# Fitting a nanobody to an alanine-rich helical face

The site on Corynebacterium trehalose 6-phosphate phosphatase posed a problem of mixed chemistry. Its helices offered small nonpolar side chains, many of them alanines, among polar and charged residues. A binder had to cover the nonpolar surface while leaving the polar groups with partners or access to water. All structures and binding effects described here came from computation rather than measurement.

Target sequence: MITDLARAASLLVVTDFDGTLAPLDPDPQAVIAHPDALTALRTLAALPGTEVVVLSGRHLDGLRAVCPLRDPVVLVGSHGAEPSDGAVVLDDESLAYLNHIEAELEAIAAAVPLAYVEVKPYQRVLHVAALAQQDPARADELLARAHKLDTGGRPVTPGSNIVEFSAVDVTKGDWVARRKVGVDATVFVGDDVTDESVFPVLGSRDLGVKVGGGPTGADHTVADVEAVAALFVSLAAARQQFFRD

Starting nanobody: EVQLVESGGGLVQAGDSLRLSCTASGRTSSSYSMAWFRQAPGKEREFVSVIFTFLDFTDYADSVRGRFSISADSAKNTVYLQMNSLKPEDTAVYYCAVMTPYLDVDYRPVEAYNHWGQGTQVTVSS

In silico complex, binder last:
Amino acid sequence: MITDLARAASLLVVTDFDGTLAPLDPDPQAVIAHPDALTALRTLAALPGTEVVVLSGRHLDGLRAVCPLRDPVVLVGSHGAEPSDGAVVLDDESLAYLNHIEAELEAIAAAVPLAYVEVKPYQRVLHVAALAQQDPARADELLARAHKLDTGGRPVTPGSNIVEFSAVDVTKGDWVARRKVGVDATVFVGDDVTDESVFPVLGSRDLGVKVGGGPTGADHTVADVEAVAALFVSLAAARQQFFRD
Amino acid sequence: EVQLVESGGGLVQAGDSLRLSCTASGRTSSSYSMAWFRQAPGKEREFVSVIFTFLDFTDYADSVRGRFSISADSAKNTVYLQMNSLKPEDTAVYYCAVMTPYLDVDYRPVEAYNHWGQGTQVTVSS
Repeated sequence: MITDLARAASLLVVTDFDGTLAPLDPDPQAVIAHPDALTALRTLAALPGTEVVVLSGRHLDGLRAVCPLRDPVVLVGSHGAEPSDGAVVLDDESLAYLNHIEAELEAIAAAVPLAYVEVKPYQRVLHVAALAQQDPARADELLARAHKLDTGGRPVTPGSNIVEFSAVDVTKGDWVARRKVGVDATVFVGDDVTDESVFPVLGSRDLGVKVGGGPTGADHTVADVEAVAALFVSLAAARQQFFRD
Repeated sequence: EVQLVESGGGLVQAGDSLRLSCTASGRTSSSYSMAWFRQAPGKEREFVSVIFTFLDFTDYADSVRGRFSISADSAKNTVYLQMNSLKPEDTAVYYCAVMTPYLDVDYRPVEAYNHWGQGTQVTVSS
């Protein structure tokens, strides 16, 4: 119920970026966030007792490059490991792991110009989306090789034509669970498998929204980025009115 | 371009009920709310009620709160205003309006709205 959320003494609004605020694009640098969603989120962030967070799998610098939201909206990258106000320091063992994985993924991608390795502060990601458009069987082969790498039990997250290896065991759900402590109501909106970690940590006063189809732990589903914009506009209007009364 | 068509106005006696309808057609997208305003003879157009089409957030002017009820049928792109316990001071032309594009979350001022219907007359006799 959006009216109950809008009247909470403290409200935490958390949203994914890709596929949630901005339609997915084969070029991850070409994504454009819905302008009405941005306006609504800025309005919310300026209201009393209201915190707005963009919680993304993108590393923080990559998120800043495509997301125009700034303070008081908080940006959190790397699935929660990379808050805008500080970075987690990796120990030597974790750095060695990332260097090893990077070398292995580069070897997998070496003969295929359309495949590449993305380096994030806490992750290494094999990208085969461009390859999959031309040769899906070979893209699957590269992903299969990547899934055989020895991770020592560290997190491996598959995605659409990607696989991500993390030196840290931090999920979006972990981040939200910690941040919502002491907050009267929390809203989370997300579209991808990594967002599914958040829905179980939400309580009865909270709202979890899945964007798009497919199985989900969310209580609510909306169709697309346009519907997300409508949700945030409605929430902003209701909360602004609450503070005027 | 959006087109709004009101219906359901008429002449009734104090204490009666009326149901107004507003059907939107034409353009798609960026209209997040539909609102009712009214204009009595010699007076400024004033806010009556609003519904945001997603998650059914609604609000009312103090003068109608508890007597009027706004609802939507999104499958028909139609918004309804159920007006109960009508009073002679409810006599007015009732307009529906939409706010496009979304530029401000303040939905009460007339200036927030850029598309209006033709209006439907409601007359409440004593």

Residues were numbered sequentially along each chain, without an antibody scheme. Each variant carried one mutation and was compared with its parent, the best design up to that point.

## The aromatic contacts and their rim

I'd call F52D a heavy loser for predicted binding. In CDR2, the binder's Phe52 had rested against target Ser234 and Ala237, whereas the aspartate variant could not be placed reliably. Exchanging a broad ring for a short carboxylate probably removed packing and added a charge that was costly to bury.

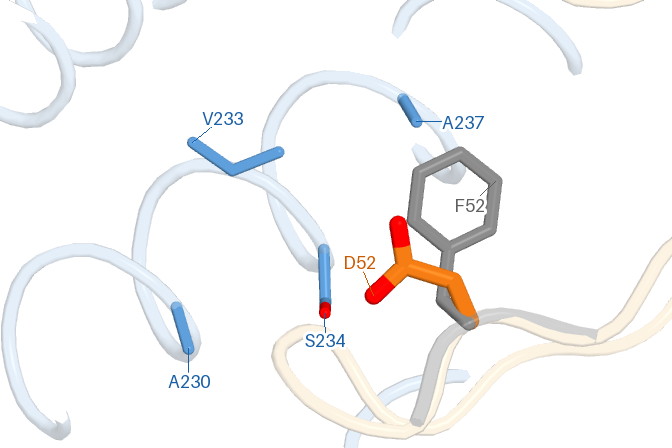
F52D is laid onto the parent's pose, with the old side chain gray, the new one orange, and target Ala230, Val233, Ser234 and Ala237 blue. In every panel, a dashed line is a polar contact in that particular model; the text counts only contacts that most of the models share.

The Y32K variant was predicted to bind far more weakly than the parent. The binder's Tyr32, in CDR1, had hydrogen-bonded to target Asp36 and packed against Asp36, Ala230 and Val233. With lysine, no dependable binding geometry emerged. Although lysine could in principle pair with aspartate, its flexible chain was probably a poor substitute for the ring.

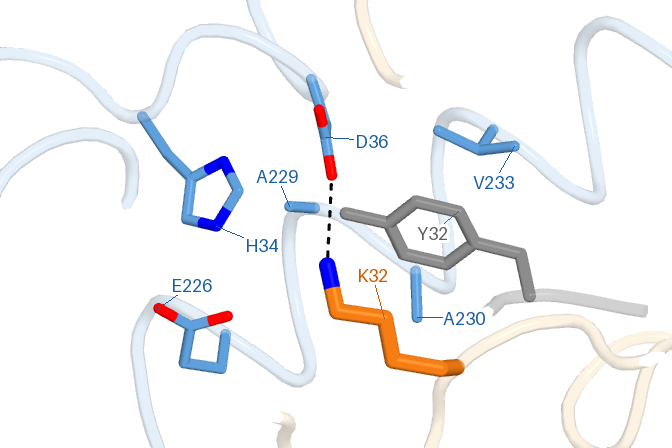
Y32K is shown near target Asp36, Ala230 and Val233.

The R108Y variant's modelled grip was much looser than the parent's. Arg108, in the binder's CDR3, had only grazed target Gln241, yet tyrosine left the arrangement of the complex uncertain. So faint a contact did not explain so large a loss.

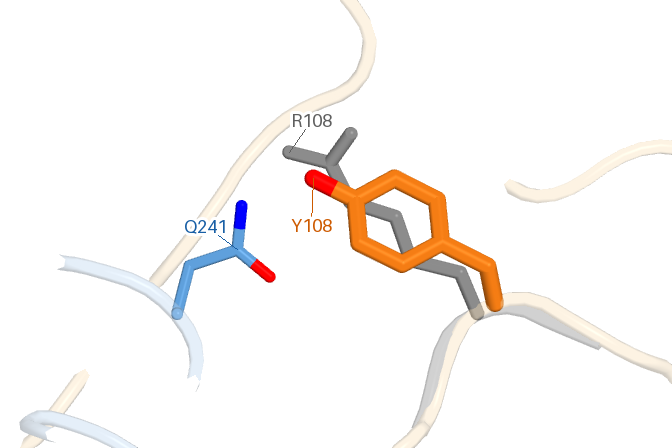
R108Y is overlaid on the parent's pose beside target Gln241.

The model said F54W greatly weakened the interface. The binder's Phe54, in CDR2, had lain against target Val222, Ala230 and Leu231, but the tryptophan variant found no convincing fit. Both side chains were hydrophobic, which suggested that the larger ring system was the wrong size or shape for this patch.

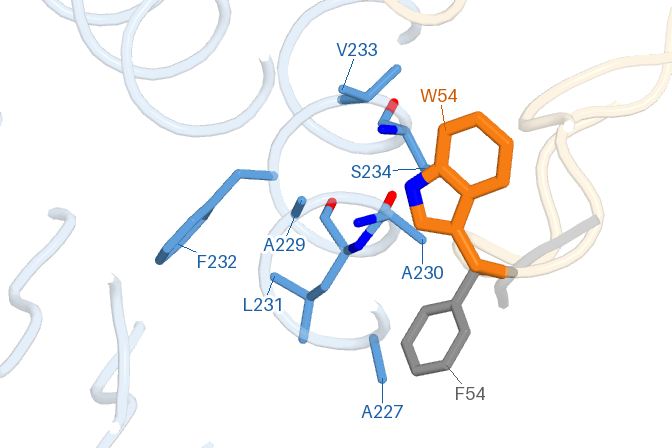
F54W is laid onto the parent's pose near target Ala227, Ala230 and Leu231.

All told, the Y32H variant was expected to bind far more weakly. It gave no trustworthy pose to compare with the contacts of binder Tyr32 on target Asp36, Ala230 and Val233. Histidine retained a ring and could donate a hydrogen bond, but may have been too short and polar to do both of tyrosine's jobs.

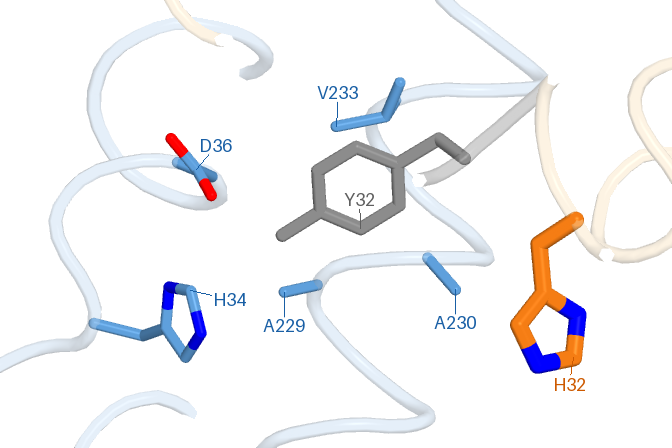
Y32H is superimposed on the parent's pose by target Asp36, Ala230 and Val233.

I'd count Y32S as a large loss for predicted binding, and its placement on the target was also unresolved. Serine kept a hydroxyl but lacked the ring that had covered target Ala230 and Val233 and provided reach toward Asp36. Together, the substitutions at binder position 32 suggested that packing and hydrogen bonding were needed in one side chain.

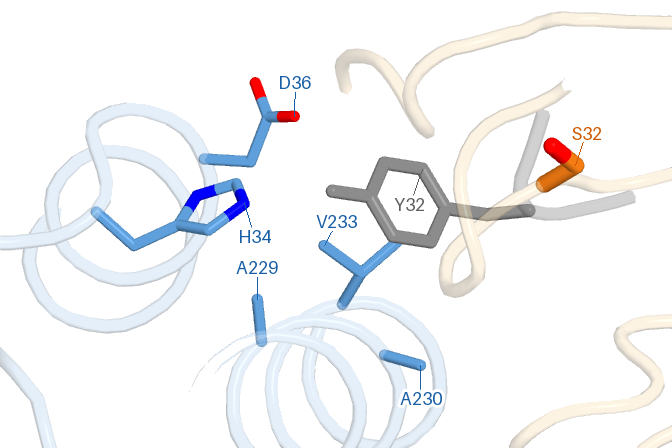
Y32S is laid onto the parent's pose near target Asp36, Ala230 and Val233.

With D59R, computed binding fell far below the parent's. The binder's Asp59, in CDR2, had made only glancing contact with target Gln241, and the arginine variant had no reliable pose. Reversing the charge and adding bulk might have disturbed the neighboring loops, but the contacts did not establish a cause.

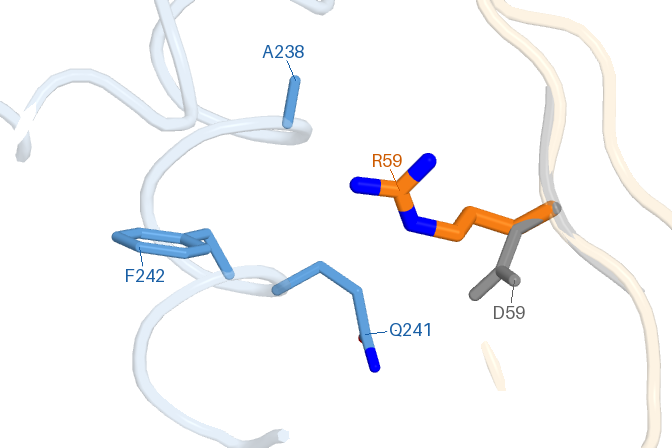
D59R is overlaid on the parent's pose near target Ala238, Gln241 and Phe242.

## CDR2 and CDR3 along the C-terminal helix

The Y107L variant's predicted hold was much looser than before. The binder's Tyr107, in CDR3, had packed against target Ala237 and Gln241, while leucine yielded no well-defined complex. A flat ring with a polar tip plausibly suited this mixed surface better than a shorter, branched hydrocarbon.

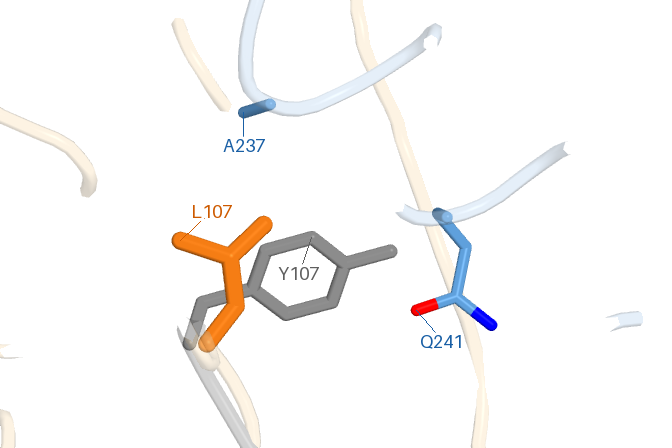
Y107L is superimposed on the parent's pose beside target Ala237 and Gln241.

According to the model, F54I strengthened the interface. The binder's Ile54 kept phenylalanine's contacts with target Ala230 and Leu231 and touched Ala227 in place of Val222. Read alongside the tryptophan result, this suggested that the patch preferred a compact hydrophobic group to a larger ring. The F54I variant became the parent.

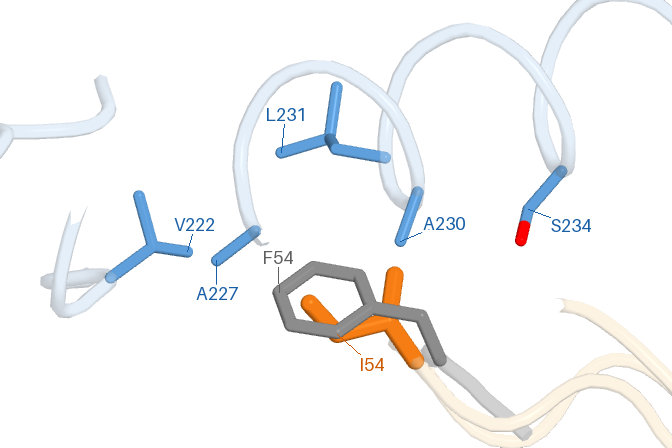
F54I is shown among target Val222, Ala227, Ala230 and Leu231.

Overall, the P109D variant was predicted to bind much more strongly. Neither proline nor aspartate at this CDR3 position made lasting contact with the target. Elsewhere, however, the backbone of binder Tyr102 gained a hydrogen bond to target Asp36, and binder Asp104 gained one to target Gln240. Releasing proline's backbone constraint may have let the loop settle more favorably, although the new charge could also have contributed. P109D was carried forward with F54I.

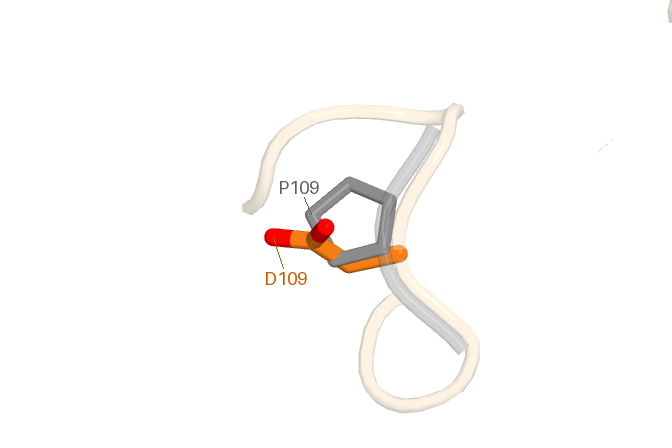
P109D is shown with no target residue close enough to be drawn.

I'd call F52H a loser by a wide margin for modelled binding. Where the binder's Phe52 had packed against target Ser234 and Ala237, histidine merely brushed Leu231 and Ser234, and the nanobody adopted a different pose. As with aspartate, a smaller and more polar side chain seemed unable to replace the phenyl ring.

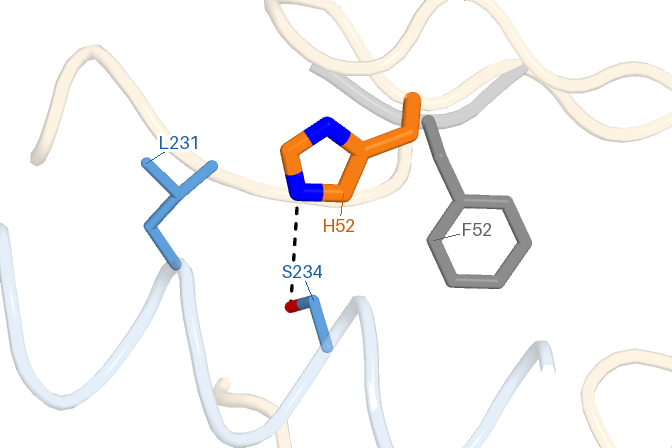
F52H is shown near target Leu231 and Ser234, with the parent laid onto the variant's pose.

The Y107W variant was computed to bind far more weakly than its parent. The binder's Trp107 still met target Ala237 and Gln241 and added Ala238, but the pose shifted. Binder Leu103 gained packing against target Ala40, and binder Asp106 a hydrogen bond to target Gln241. Meanwhile, binder Tyr32 lost contact with target Ala229, and binder Tyr102 lost both its packing and its backbone hydrogen bond to target Asp36. The bulkier ring apparently gained local contacts at the expense of more valuable ones across the interface.

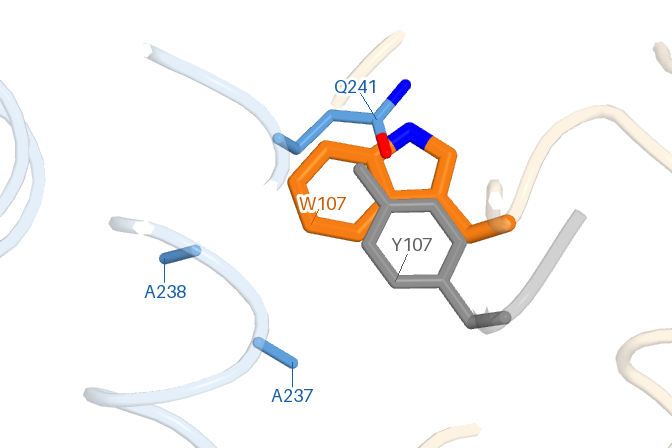
Y107W is shown against target Ala237, Ala238 and Gln241.

The F57Y variant's predicted grip was tighter than before. At this CDR2 position, both rings lay against target Ile2 and Ala238, so the contacts did not account for the gain. The added hydroxyl may have suited a partly exposed location while preserving the packing. F57Y joined F54I and P109D in the parent.

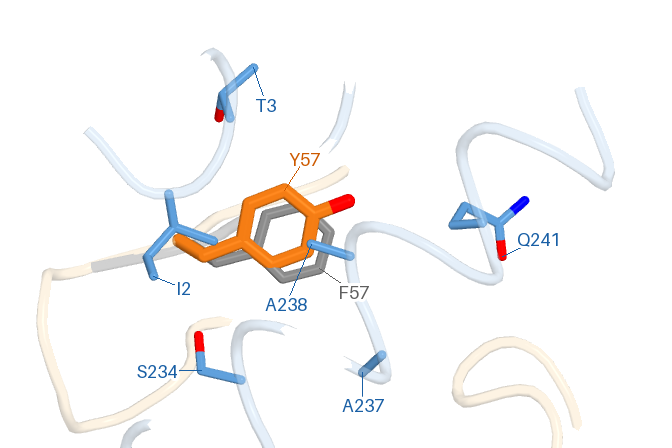
F57Y is shown near target Ile2, Thr3 and Ala238.

## The CDR3 loop and its polar contacts

The model said D104G left the strength of the interface about the same. The binder's Asp104 had hydrogen-bonded to target Thr43 and Gln240 and packed against Thr43, whereas glycine bonded only to Gln240, through its backbone. Binder Phe52 gained contact with target Val233, while binder Tyr32 lost its packing against Ala230 and Val233. The new interactions may have offset the losses, and the parent was retained.

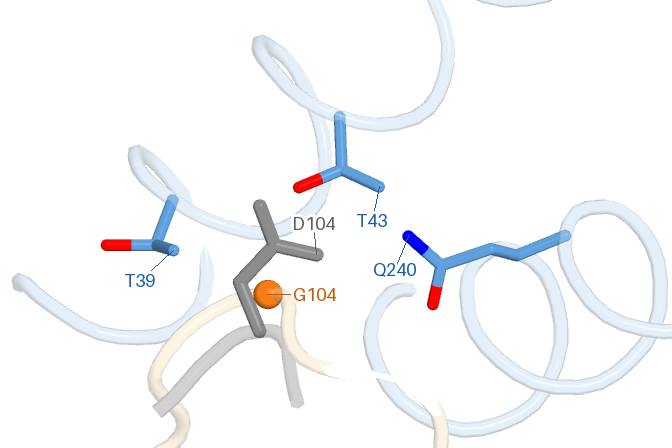
D104G is shown beside target Thr39, Thr43 and Gln240.

All told, the Y113M variant was expected to bind much more weakly. Neither side chain at this CDR3 position touched the target consistently, yet binder Tyr102 lost its backbone hydrogen bond to target Asp36 and its packing against Thr39 and Ala40. One reasonable inference was that the binder's Tyr113 supported the loop's shape from within.

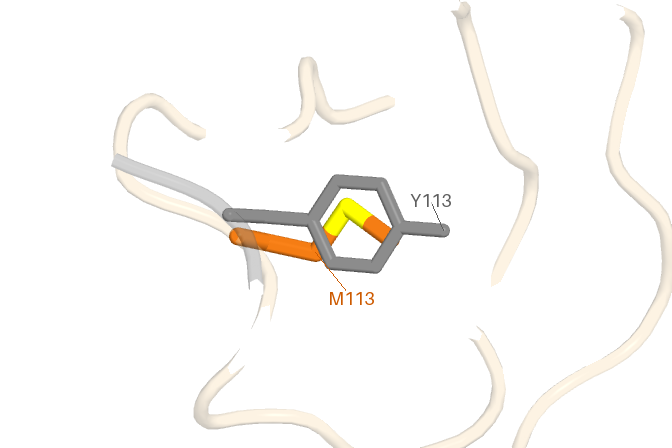
Y113M is shown without target residues, none being near enough to draw.

I'd call P101N neutral for predicted binding. Proline and asparagine at this CDR3 position both just skimmed target Asp36, so the new amide appeared to find no useful partner there. The mutation was not carried forward.

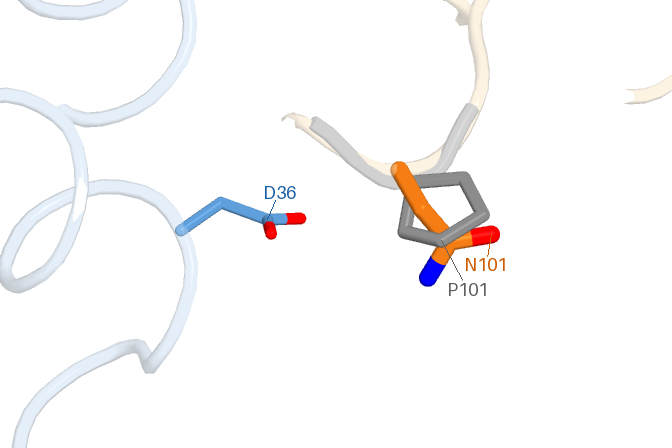
P101N is shown beside target Asp36.

With R108T, the nanobody was predicted to bind more weakly than the parent. In that parent, binder Arg108 packed against target Gln241, which threonine scarcely reached. Binder Tyr57 gained contact with target Thr3, but binder Tyr102 lost its backbone hydrogen bond to target Asp36 and its packing against Thr39 and Ala40. Since tyrosine had also fared poorly at position 108, arginine's long, charged side chain may have helped to position CDR3.

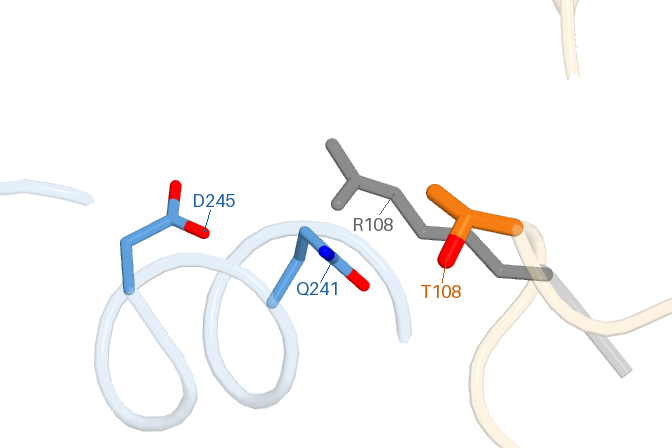
R108T is shown near target Gln241 and Asp245.

## The interface as a whole

The best design combined F54I, F57Y and P109D. It had a confidently modelled interface and was predicted to bind far better than the starting nanobody.

Final sequence: EVQLVESGGGLVQAGDSLRLSCTASGRTSSSYSMAWFRQAPGKEREFVSVIFTILDYTDYADSVRGRFSISADSAKNTVYLQMNSLKPEDTAVYYCAVMTPYLDVDYRDVEAYNHWGQGTQVTVSS

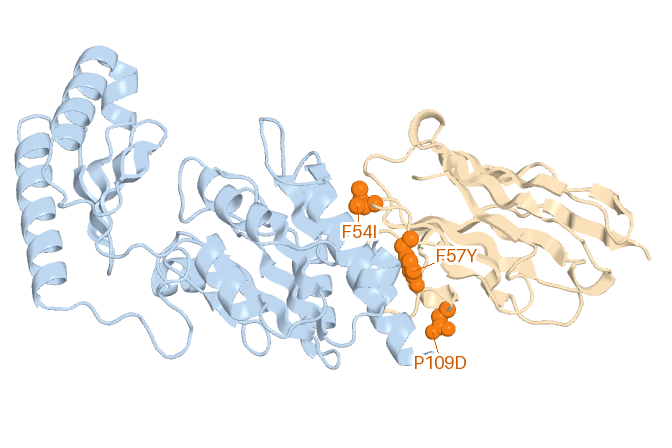
The final complex is shown with the target pale blue, the binder pale orange, and the F54I, F57Y and P109D side chains as orange spheres.

For this target, the predictions favored closely fitted rings over the small side chains of the helices. On the binder, these were Tyr32 for packing and a hydrogen bond to target Asp36, Phe52 against target Ser234 and Ala237, Tyr57 against target Ile2 and Ala238, and Tyr107 against target Ala237 and Gln241. Binder position 54 did best with a compact hydrophobic isoleucine on target Ala230 and Leu231.

They also favored a CDR3 that held Tyr102 against target Asp36, Thr39 and Ala40, apparently helped by the binder's Arg108, Asp109 and Tyr113. Binder Asp106 formed a salt bridge with target Arg244, although neither it nor Tyr102 was tested by mutation. Binder positions 101 and 104 tolerated the substitutions tried. The changes to avoid, by these predictions, were replacing the rings at 32, 52 and 107, introducing tryptophan at 54, reversing the charge at 59, and treating Arg108 or Tyr113 as expendable because they made little direct contact.